A tyrosine on a strand of the target, with side chains from both of the binder's helices gathered around it, was the landmark of this site. The target was a YD repeat-containing protein from an unclassified Prevotella, and the binder was a 75-residue minibinder. All structures and effects came from computed models and interface scoring, with nothing measured at the bench.

The target sequence was: MRKVVFSILLLMSLSANAQQRQISYVETSSSGSWYHVYDTNGKKITTLAQQSVGELIGWSAEIIVTKSGSWYKILDPQGKTLKTMSEQTLGTVISVSGNTFTSRSGNWISIYDKTGRKISSRPAN

The binder started as: HHRIIIIVIILHILHLIQQIRRMRKFLRRVKRHQRRNPKNPRQNRRQLRQVKRNNRRVLRRRIRIHLAAILYLLS

A model of the two together, with the target as the first chain:
């Protein structure tokens, strides 16, 4: 009986979590001025102004990465800035996956978490 | 007794099937939006690959969690 109760509670938690806070698609408007952020159920989470956040670099289910001038921003699905990092520090952001993003600077490839902490580095070759 | 455990296992399987159906429905919606806004086909392809990758990642996590719960019920 205790296992059944825990299992039912887990199902309820997964159902609630599956409907919120995860990005499935970021749509750029036809003018390029807006980014519409959609969840896994196709409902809009938020709309971001390109003038406010910069150029869209990529996204994952958990984060959005943008670039304005020499500055990258790491955003949550609601568009809240989690971290701002310079292009001089990161180089070029080449991919976004999960709660991390990957950058290349010279011959080094580095993986960062969403708070801007470097998780790993390796030579590109 | 055993009947209740079987019902809960079926509920886990139904939740997974519903997740798959929601992901497929949304993927069709994304493709429809891209057909209506075909400005940059390379960017659209890249974004669609990202949607599919993110969907697979979420689904793998859900499968792992539901399987662990089913195994716990059977232990």
């Amino acid at each position: 009986m205790r296992k059944v109760v825990f299992s039912i509670l887990l199902l309820m938690s997964l159902s609630a979590n599956a409907q919120q806070r995860q990005i499935s698609y970021v749509e750029t408007s036809s003018s390029g001025s807006w980014y519409h952020v959609y969840d896994t159920n196709g409902k809009k989470i938020t709309t971001l102004a390109q003038q406010s956040v910069g150029e869209l670099i990529g996204w994952s289910a958990e984060i959005i990465v943008t670039k304005s001038g020499s500055w990258y921003k790491i955003l949550d699905p609601q568009g809240k800035t989690l971290k701002t990092m310079s292009e001089q520090t990161l180089g070029t952001v080449i991919s976004v996956s999960g709660n991390t993003f990957t950058s290349r600077s010279g011959n080094w490839i580095s993986i960062y978490d969403k708070t801007g902490r470097k998780i790993s580095s390796r030579p590109a070759n | 007794h055993h009947r209740i455990i079987i019902i809960v296992i079926i509920l886990h399987i139904l939740h997974l099937i519903q997740q798959i159906r929601r992901m497929r429905k949304f993927l069709r919606r994304v493709k429809r939006h891209q057909r209506r806004n075909p400005k940059n086909p390379r960017q659209n392809r890249r974004q669609l690959r990202q949607v599919k990758r993110n969907n697979r990642r979420v689904l793998r996590r859900r499968i792992r969690i539901h399987l662990a719960a089913i195994l716990y019920l059977l232990s």

That tyrosine was the target's Y25. The site also took in the target's loop from T40 to K43 and a largely hydrophobic helix running from K3 to S15. Each mutant of the binder was compared with the baseline, the best design up to that point.

We began with R62P, in the binder's second helix, where the arginine lay against target L14. The predicted effect was negative. The model could not place this mutant reliably, perhaps because proline lacks the backbone NH that a helix needs.

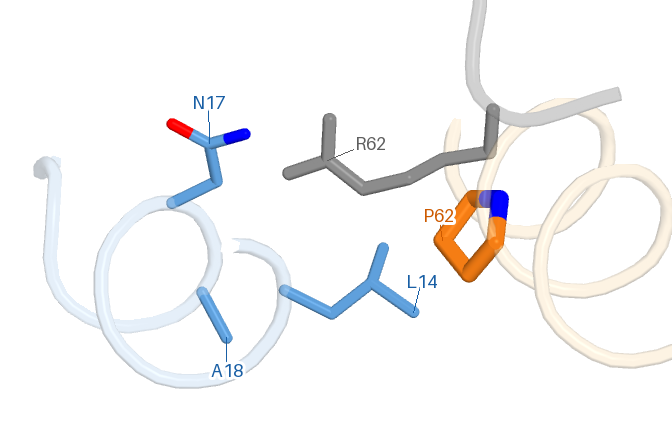
R62P near target L14, N17 and A18, with the old side chain gray, the new one orange and target residues blue. The close-ups each come from a single predicted structure, whose polar contacts are dashed; the text follows the consensus of the predictions, so the two can differ.

V58L lengthened a valine that only grazed target Q22. Predicted affinity decreased, and the binding mode became uncertain. So slight an original contact offered little explanation.

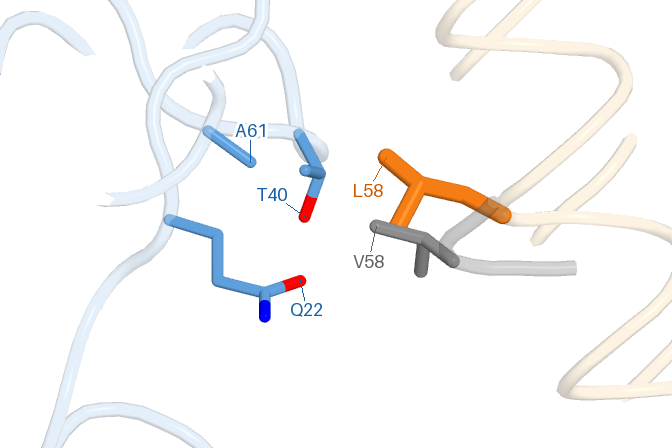
V58L beside target Q22, T40 and A61.

N54Q/I65Y/L73N changed three sites on the second helix. N54 brushed target I23 and A61, I65 rested on target L10 and L14, and L73 met target K3, V4 and S7. The mutant was inferior by the score and had no dependable placement. More polar groups at 65 and 73 may have suited the greasy target helix poorly, though the mutations were not separated.

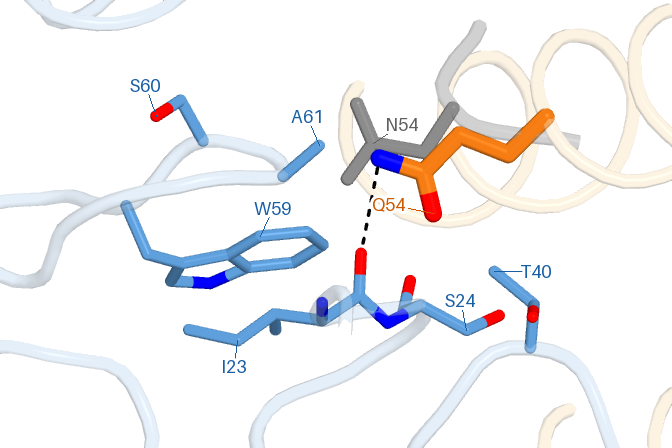
N54Q with target I23, S24, T40, W59, S60 and A61.

In V8L/R22F/A69L, all the old residues made only glancing contact: V8 with target V4, S7 and I8, R22 with target N41, and A69 with target S7 and L10. The combination was expected to hurt. No reliable complex emerged, so the added hydrophobic bulk could not be shown to fill any useful space.

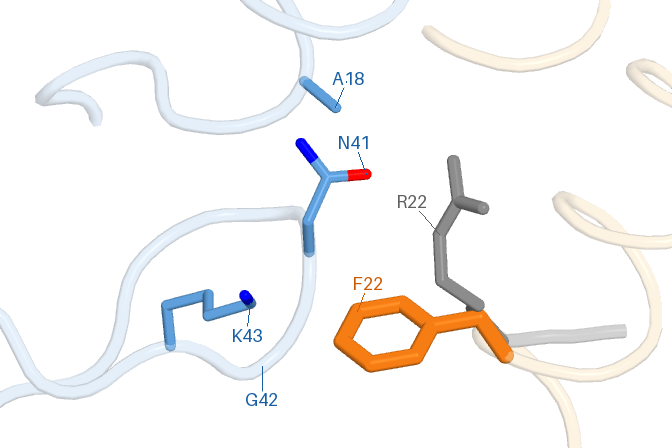
R22F near target A18, N41, G42 and K43.

H12Q/R29M replaced a histidine that hydrogen-bonded to target S7 and leaned on target L11, along with an arginine that had no steady partner. Predicted affinity fell, and the arrangement was left in doubt. Glutamine can hydrogen-bond too, but may have been a poor substitute for the flat ring.

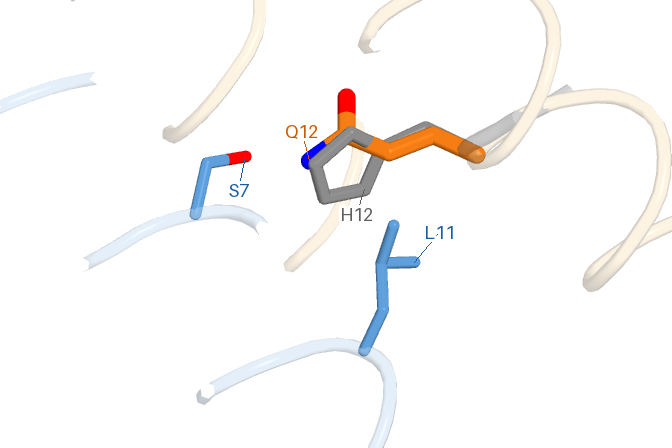
H12Q laid onto the earlier design's pose, beside target S7 and L11.

V30I added one carbon to a first-helix valine that sat against target Y25. The predicted effect was strongly positive, and this became the baseline. Isoleucine kept the tyrosine contact, while binder R36 gained a salt bridge to target E27. A somewhat fuller fit against the ring may have settled this end of the helix.

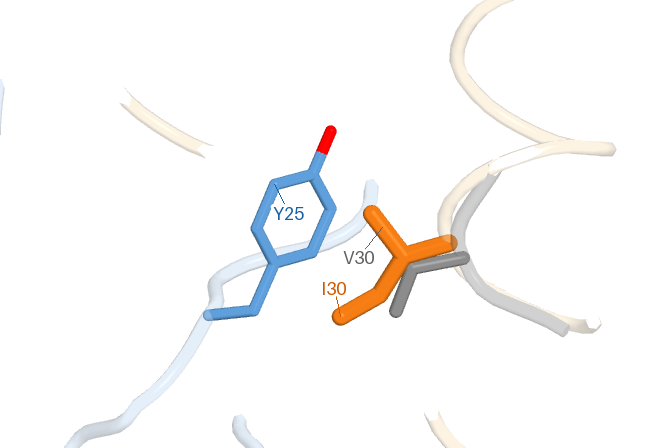
V30I against target Y25.

Next came F26Y/H33Y/H66F. F26 nestled among target S24, Y25, Y38 and G42. H33 lay along target Y25, E27 and T28, hydrogen-bonding to Y25 and the T28 backbone, and H66 touched target L14. This mutant was far inferior by the score, with no trustworthy binding mode. The larger rings may have crowded their sites or broken the hydrogen bonds at 33, but no single mutation could be blamed.

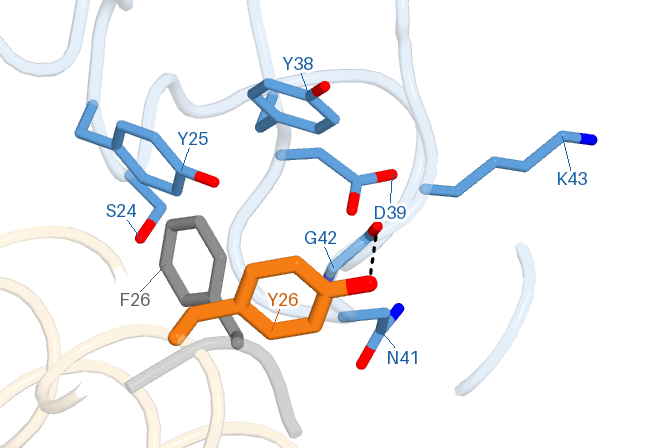
F26Y among target S24, Y25, Y38, D39, N41, G42 and K43.

F26L/I30V trimmed that same phenylalanine and the isoleucine, both neighbors of target Y25. Predicted affinity dropped sharply. Valine still reached Y25, but leucine kept only target Y38 and G42, losing S24 and Y25. That suggested it was too small to span the patch, although the change at 30 could also have contributed.

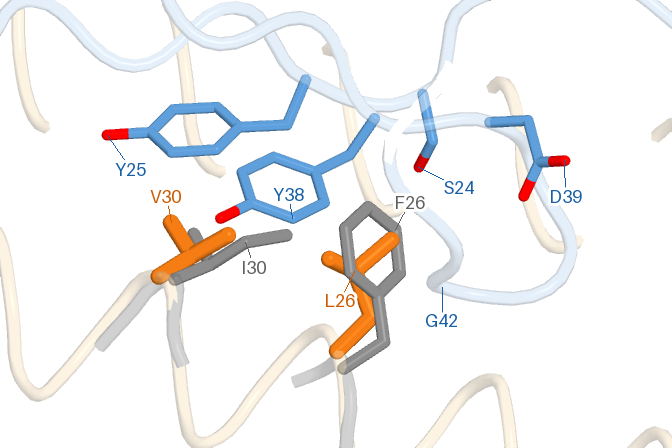
F26L/I30V with target S24, Y25, Y38, D39 and G42.

I30V/N54Q paired the same return to valine beside target Y25 with a longer amide at 54, where asparagine skimmed target S24 and T40. The mutant was superior by the score, and both mutations were carried forward. V30 held its contact, Q54 lay against target S24 and hydrogen-bonded to it, and binder M23 now met target N41. The new baseline differed from the start only by N54Q, so that mutation earned the credit, probably through its extra reach. In hindsight, the trouble with N54Q/I65Y/L73N more likely lay at 65 or 73.

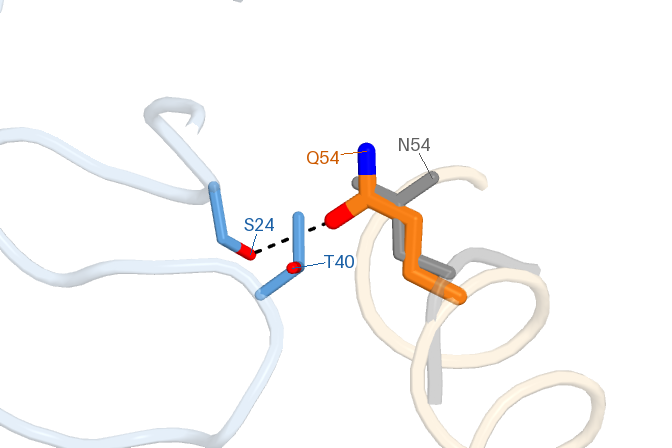
N54Q beside target S24 and T40.

V51E/Y72F/L73I altered a valine on target Y25, a tyrosine on target K3 and F6, and a leucine on target K3, V4 and S7. It was expected to hurt badly, and the model found no convincing fit. Pressing a charged glutamate against the tyrosine ring was a plausible cost, though the two subtler mutations may have mattered too.

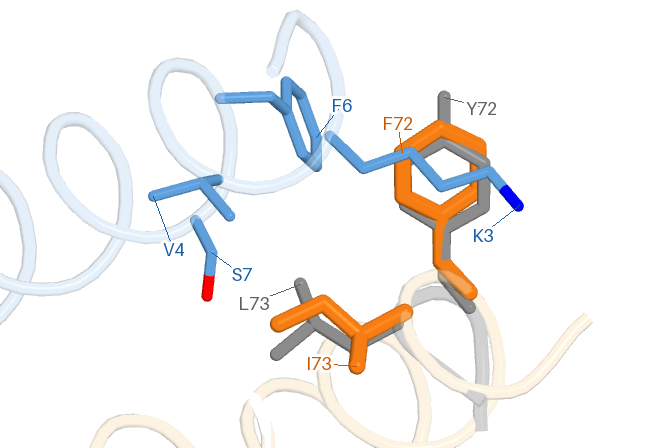
L73I and Y72F laid onto the earlier design's pose, with target K3, V4, F6 and S7.

R29L/V58L/R62Y removed two arginines and enlarged a valine. In this baseline, R29 formed a salt bridge with target E27 and both touched and hydrogen-bonded to target Y38. V58 grazed target T40 and N41, while R62 lay on target L14 and bonded to its backbone. The predicted effect was strongly negative, and the placement was unreliable. Leucine at 29 could offer neither charge nor hydrogen bonds, which may have been part of the cost.

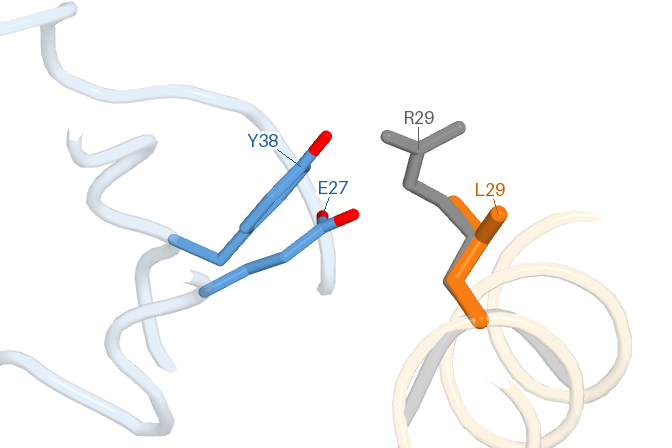
R29L laid onto the earlier design's pose, near target E27 and Y38.

F26L then appeared alone, replacing the ring that bridged target S24, Y25, Y38 and G42. Predicted affinity decreased greatly. Again leucine retained only Y38 and G42. Binder R22 and M23 lost contacts with the target loop, and new ones from binder Q19 and Q54 did not compensate. Here the loss belonged to position 26, and the broad aromatic ring seemed necessary to join the strand and loop contacts.

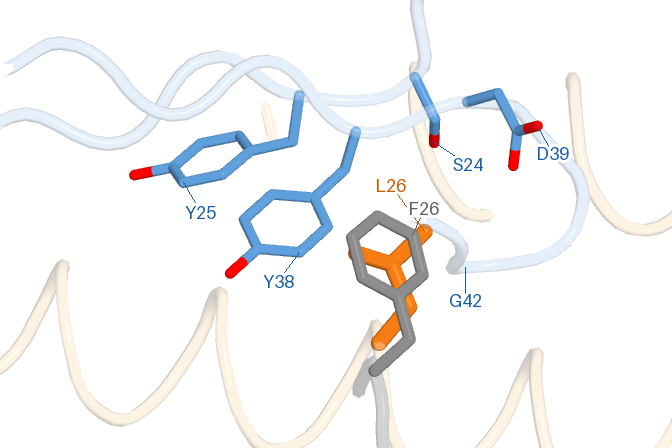
F26L among target S24, Y25, Y38, D39 and G42.

M23Q/Q50R/V58T changed a methionine resting on target N41, a glutamine with no lasting contact, and the valine at the edge of target T40 and N41. Predicted affinity increased, and all three mutations entered the baseline. Q23 and T58 each hydrogen-bonded to the target's T40 backbone and lay against N41, whereas R50 only brushed target W59. Binder Q19 and R62 gained hydrogen bonds to target N41, while R22 lost its bond there and H33 and R36 gave up some contact with target T28. Polar side chains probably suited the loop's exposed backbone, although the credit remained shared.

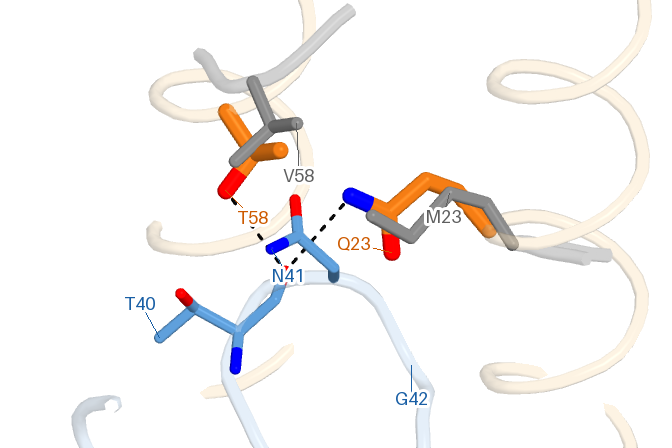
M23Q and V58T beside target T40, N41 and G42.

Q23M/R62S replaced the glutamine bonded to the target's T40 backbone and the arginine that touched target L14 and bonded to N41. The predicted effect was about neutral, so the baseline stayed. Methionine still touched N41, serine had no steady partner, and binder Q19 lost its hydrogen bond. Meanwhile binder R22 bonded to the N41 backbone again, and binder V8 and H66 met target I8 and L14, respectively. These gains may have offset the losses, and neither Q23 nor R62 looked indispensable.

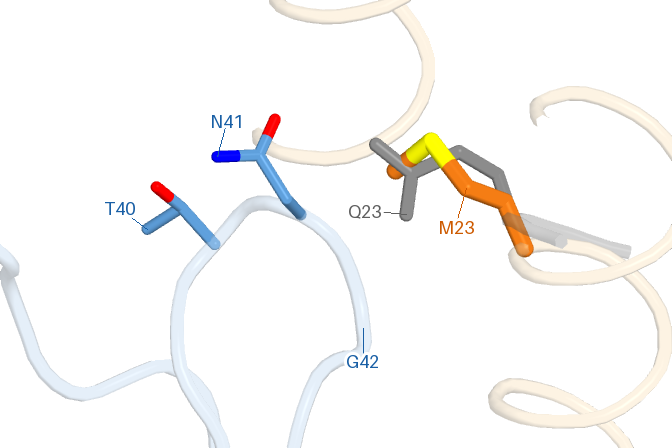
Q23M near target T40, N41 and G42.

H12M/F26S/T58P took away the histidine on target S7 and L11, the phenylalanine beside target Y25, and the threonine bonded to the target's T40 backbone. By the score it was far inferior, and no credible complex was found. Serine presumably left the aromatic patch uncovered, and proline may have distorted the second helix.

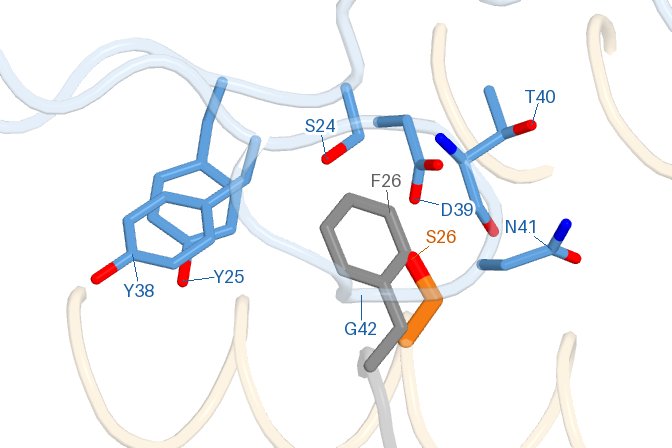
F26S among target S24, Y25, Y38, D39, T40, N41 and G42.

L11P/F26D/R36G changed the binder leucine that faced the target's own L11, the phenylalanine between target Y25 and Y38, and the arginine paired with target E27. A large decrease in affinity was predicted, with no settled binding mode. Proline and glycine both tend to destabilize helices, and aspartate put a charge where a nonpolar ring had been, so several causes were plausible.

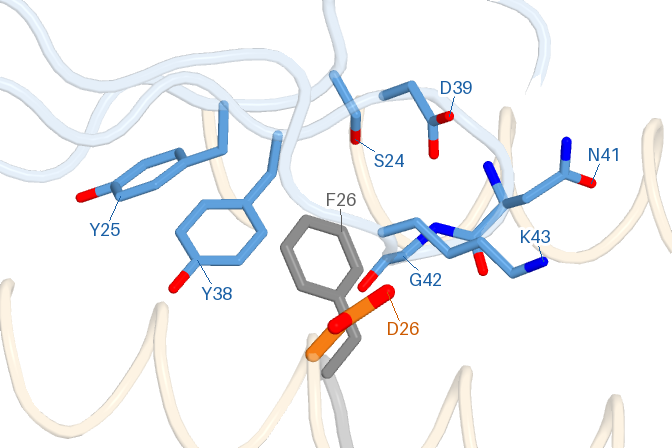
F26D laid onto the earlier design's pose, with target S24, Y25, Y38, D39, N41, G42 and K43.

F26L/T58F shrank the residue spanning target S24, Y25, Y38 and G42, and put a ring in place of the threonine on target T40 and N41. The pair was expected to hurt. Leucine once more missed S24 and Y25, while F58 touched N41 but could not supply the threonine's hydrogen bond. Other loop contacts reshuffled, and the two L11 residues parted. A ring at 58 apparently did not make up for the one removed at 26.

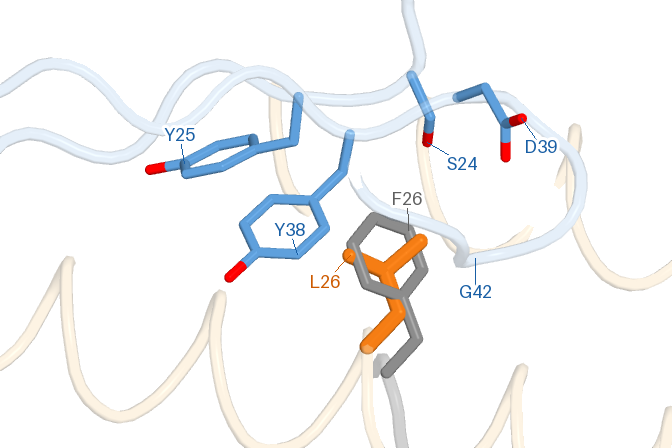
F26L with target S24, Y25, Y38, D39 and G42.

R36L/V51H/I65Q replaced the arginine paired with target E27, the valine on target Y25, and the isoleucine on target L10 and L14. The predicted effect was heavily negative, and the model could not dock the mutant with any certainty. It had given up a charge opposite an acid and put polar groups on hydrophobic contacts, any of which could have been responsible.

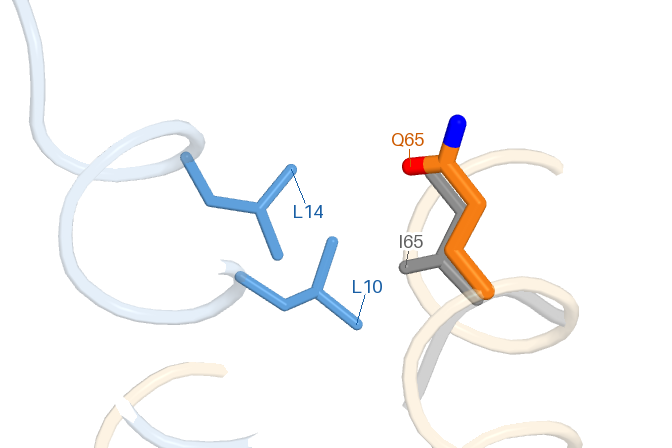
I65Q laid onto the earlier design's pose, beside target L10 and L14.

The best design overall therefore carried M23Q/Q50R/N54Q/V58T. It was far superior to the start by the score, and its interface was predicted with confidence, although R50 and Q54 were not among its steady contacts.

Its sequence was: HHRIIIIVIILHILHLIQQIRRQRKFLRRVKRHQRRNPKNPRQNRRQLRRVKRQNRRTLRRRIRIHLAAILYLLS

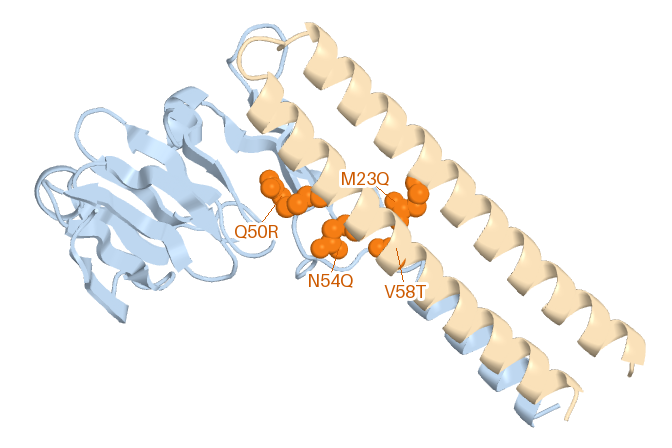
The whole final complex, with the target pale blue, the binder pale orange and the side chains that differ from the start as orange spheres.

So what did this target want? Above all, the predictions favored phenylalanine at binder position 26, spanning target S24, Y25, Y38 and G42. Around target Y25 they favored compact hydrophobic residues, valine or isoleucine at 30 and valine at 51, with binder H33 and Q47 alongside. Arginines at 29 and 36 answered the charge of target E27. Glutamine was favored over asparagine at 54, and the target's T40 and N41 accepted hydrogen bonds from glutamines at 19 and 23 and threonine at 58, though 23 and 62 allowed some trading. Along the target helix, the best design kept the binder's L11, I65, Y72 and L73 for hydrophobic contact and H12 for its bond to target S7, on evidence that came only from combined mutations.

The predictions argued against a smaller residue at 26, leucine at 58 and proline within the helices. More tentatively, they also argued against stripping the arginines that faced target E27, or putting polar and charged groups where the binder covered the target's tyrosine and leucines.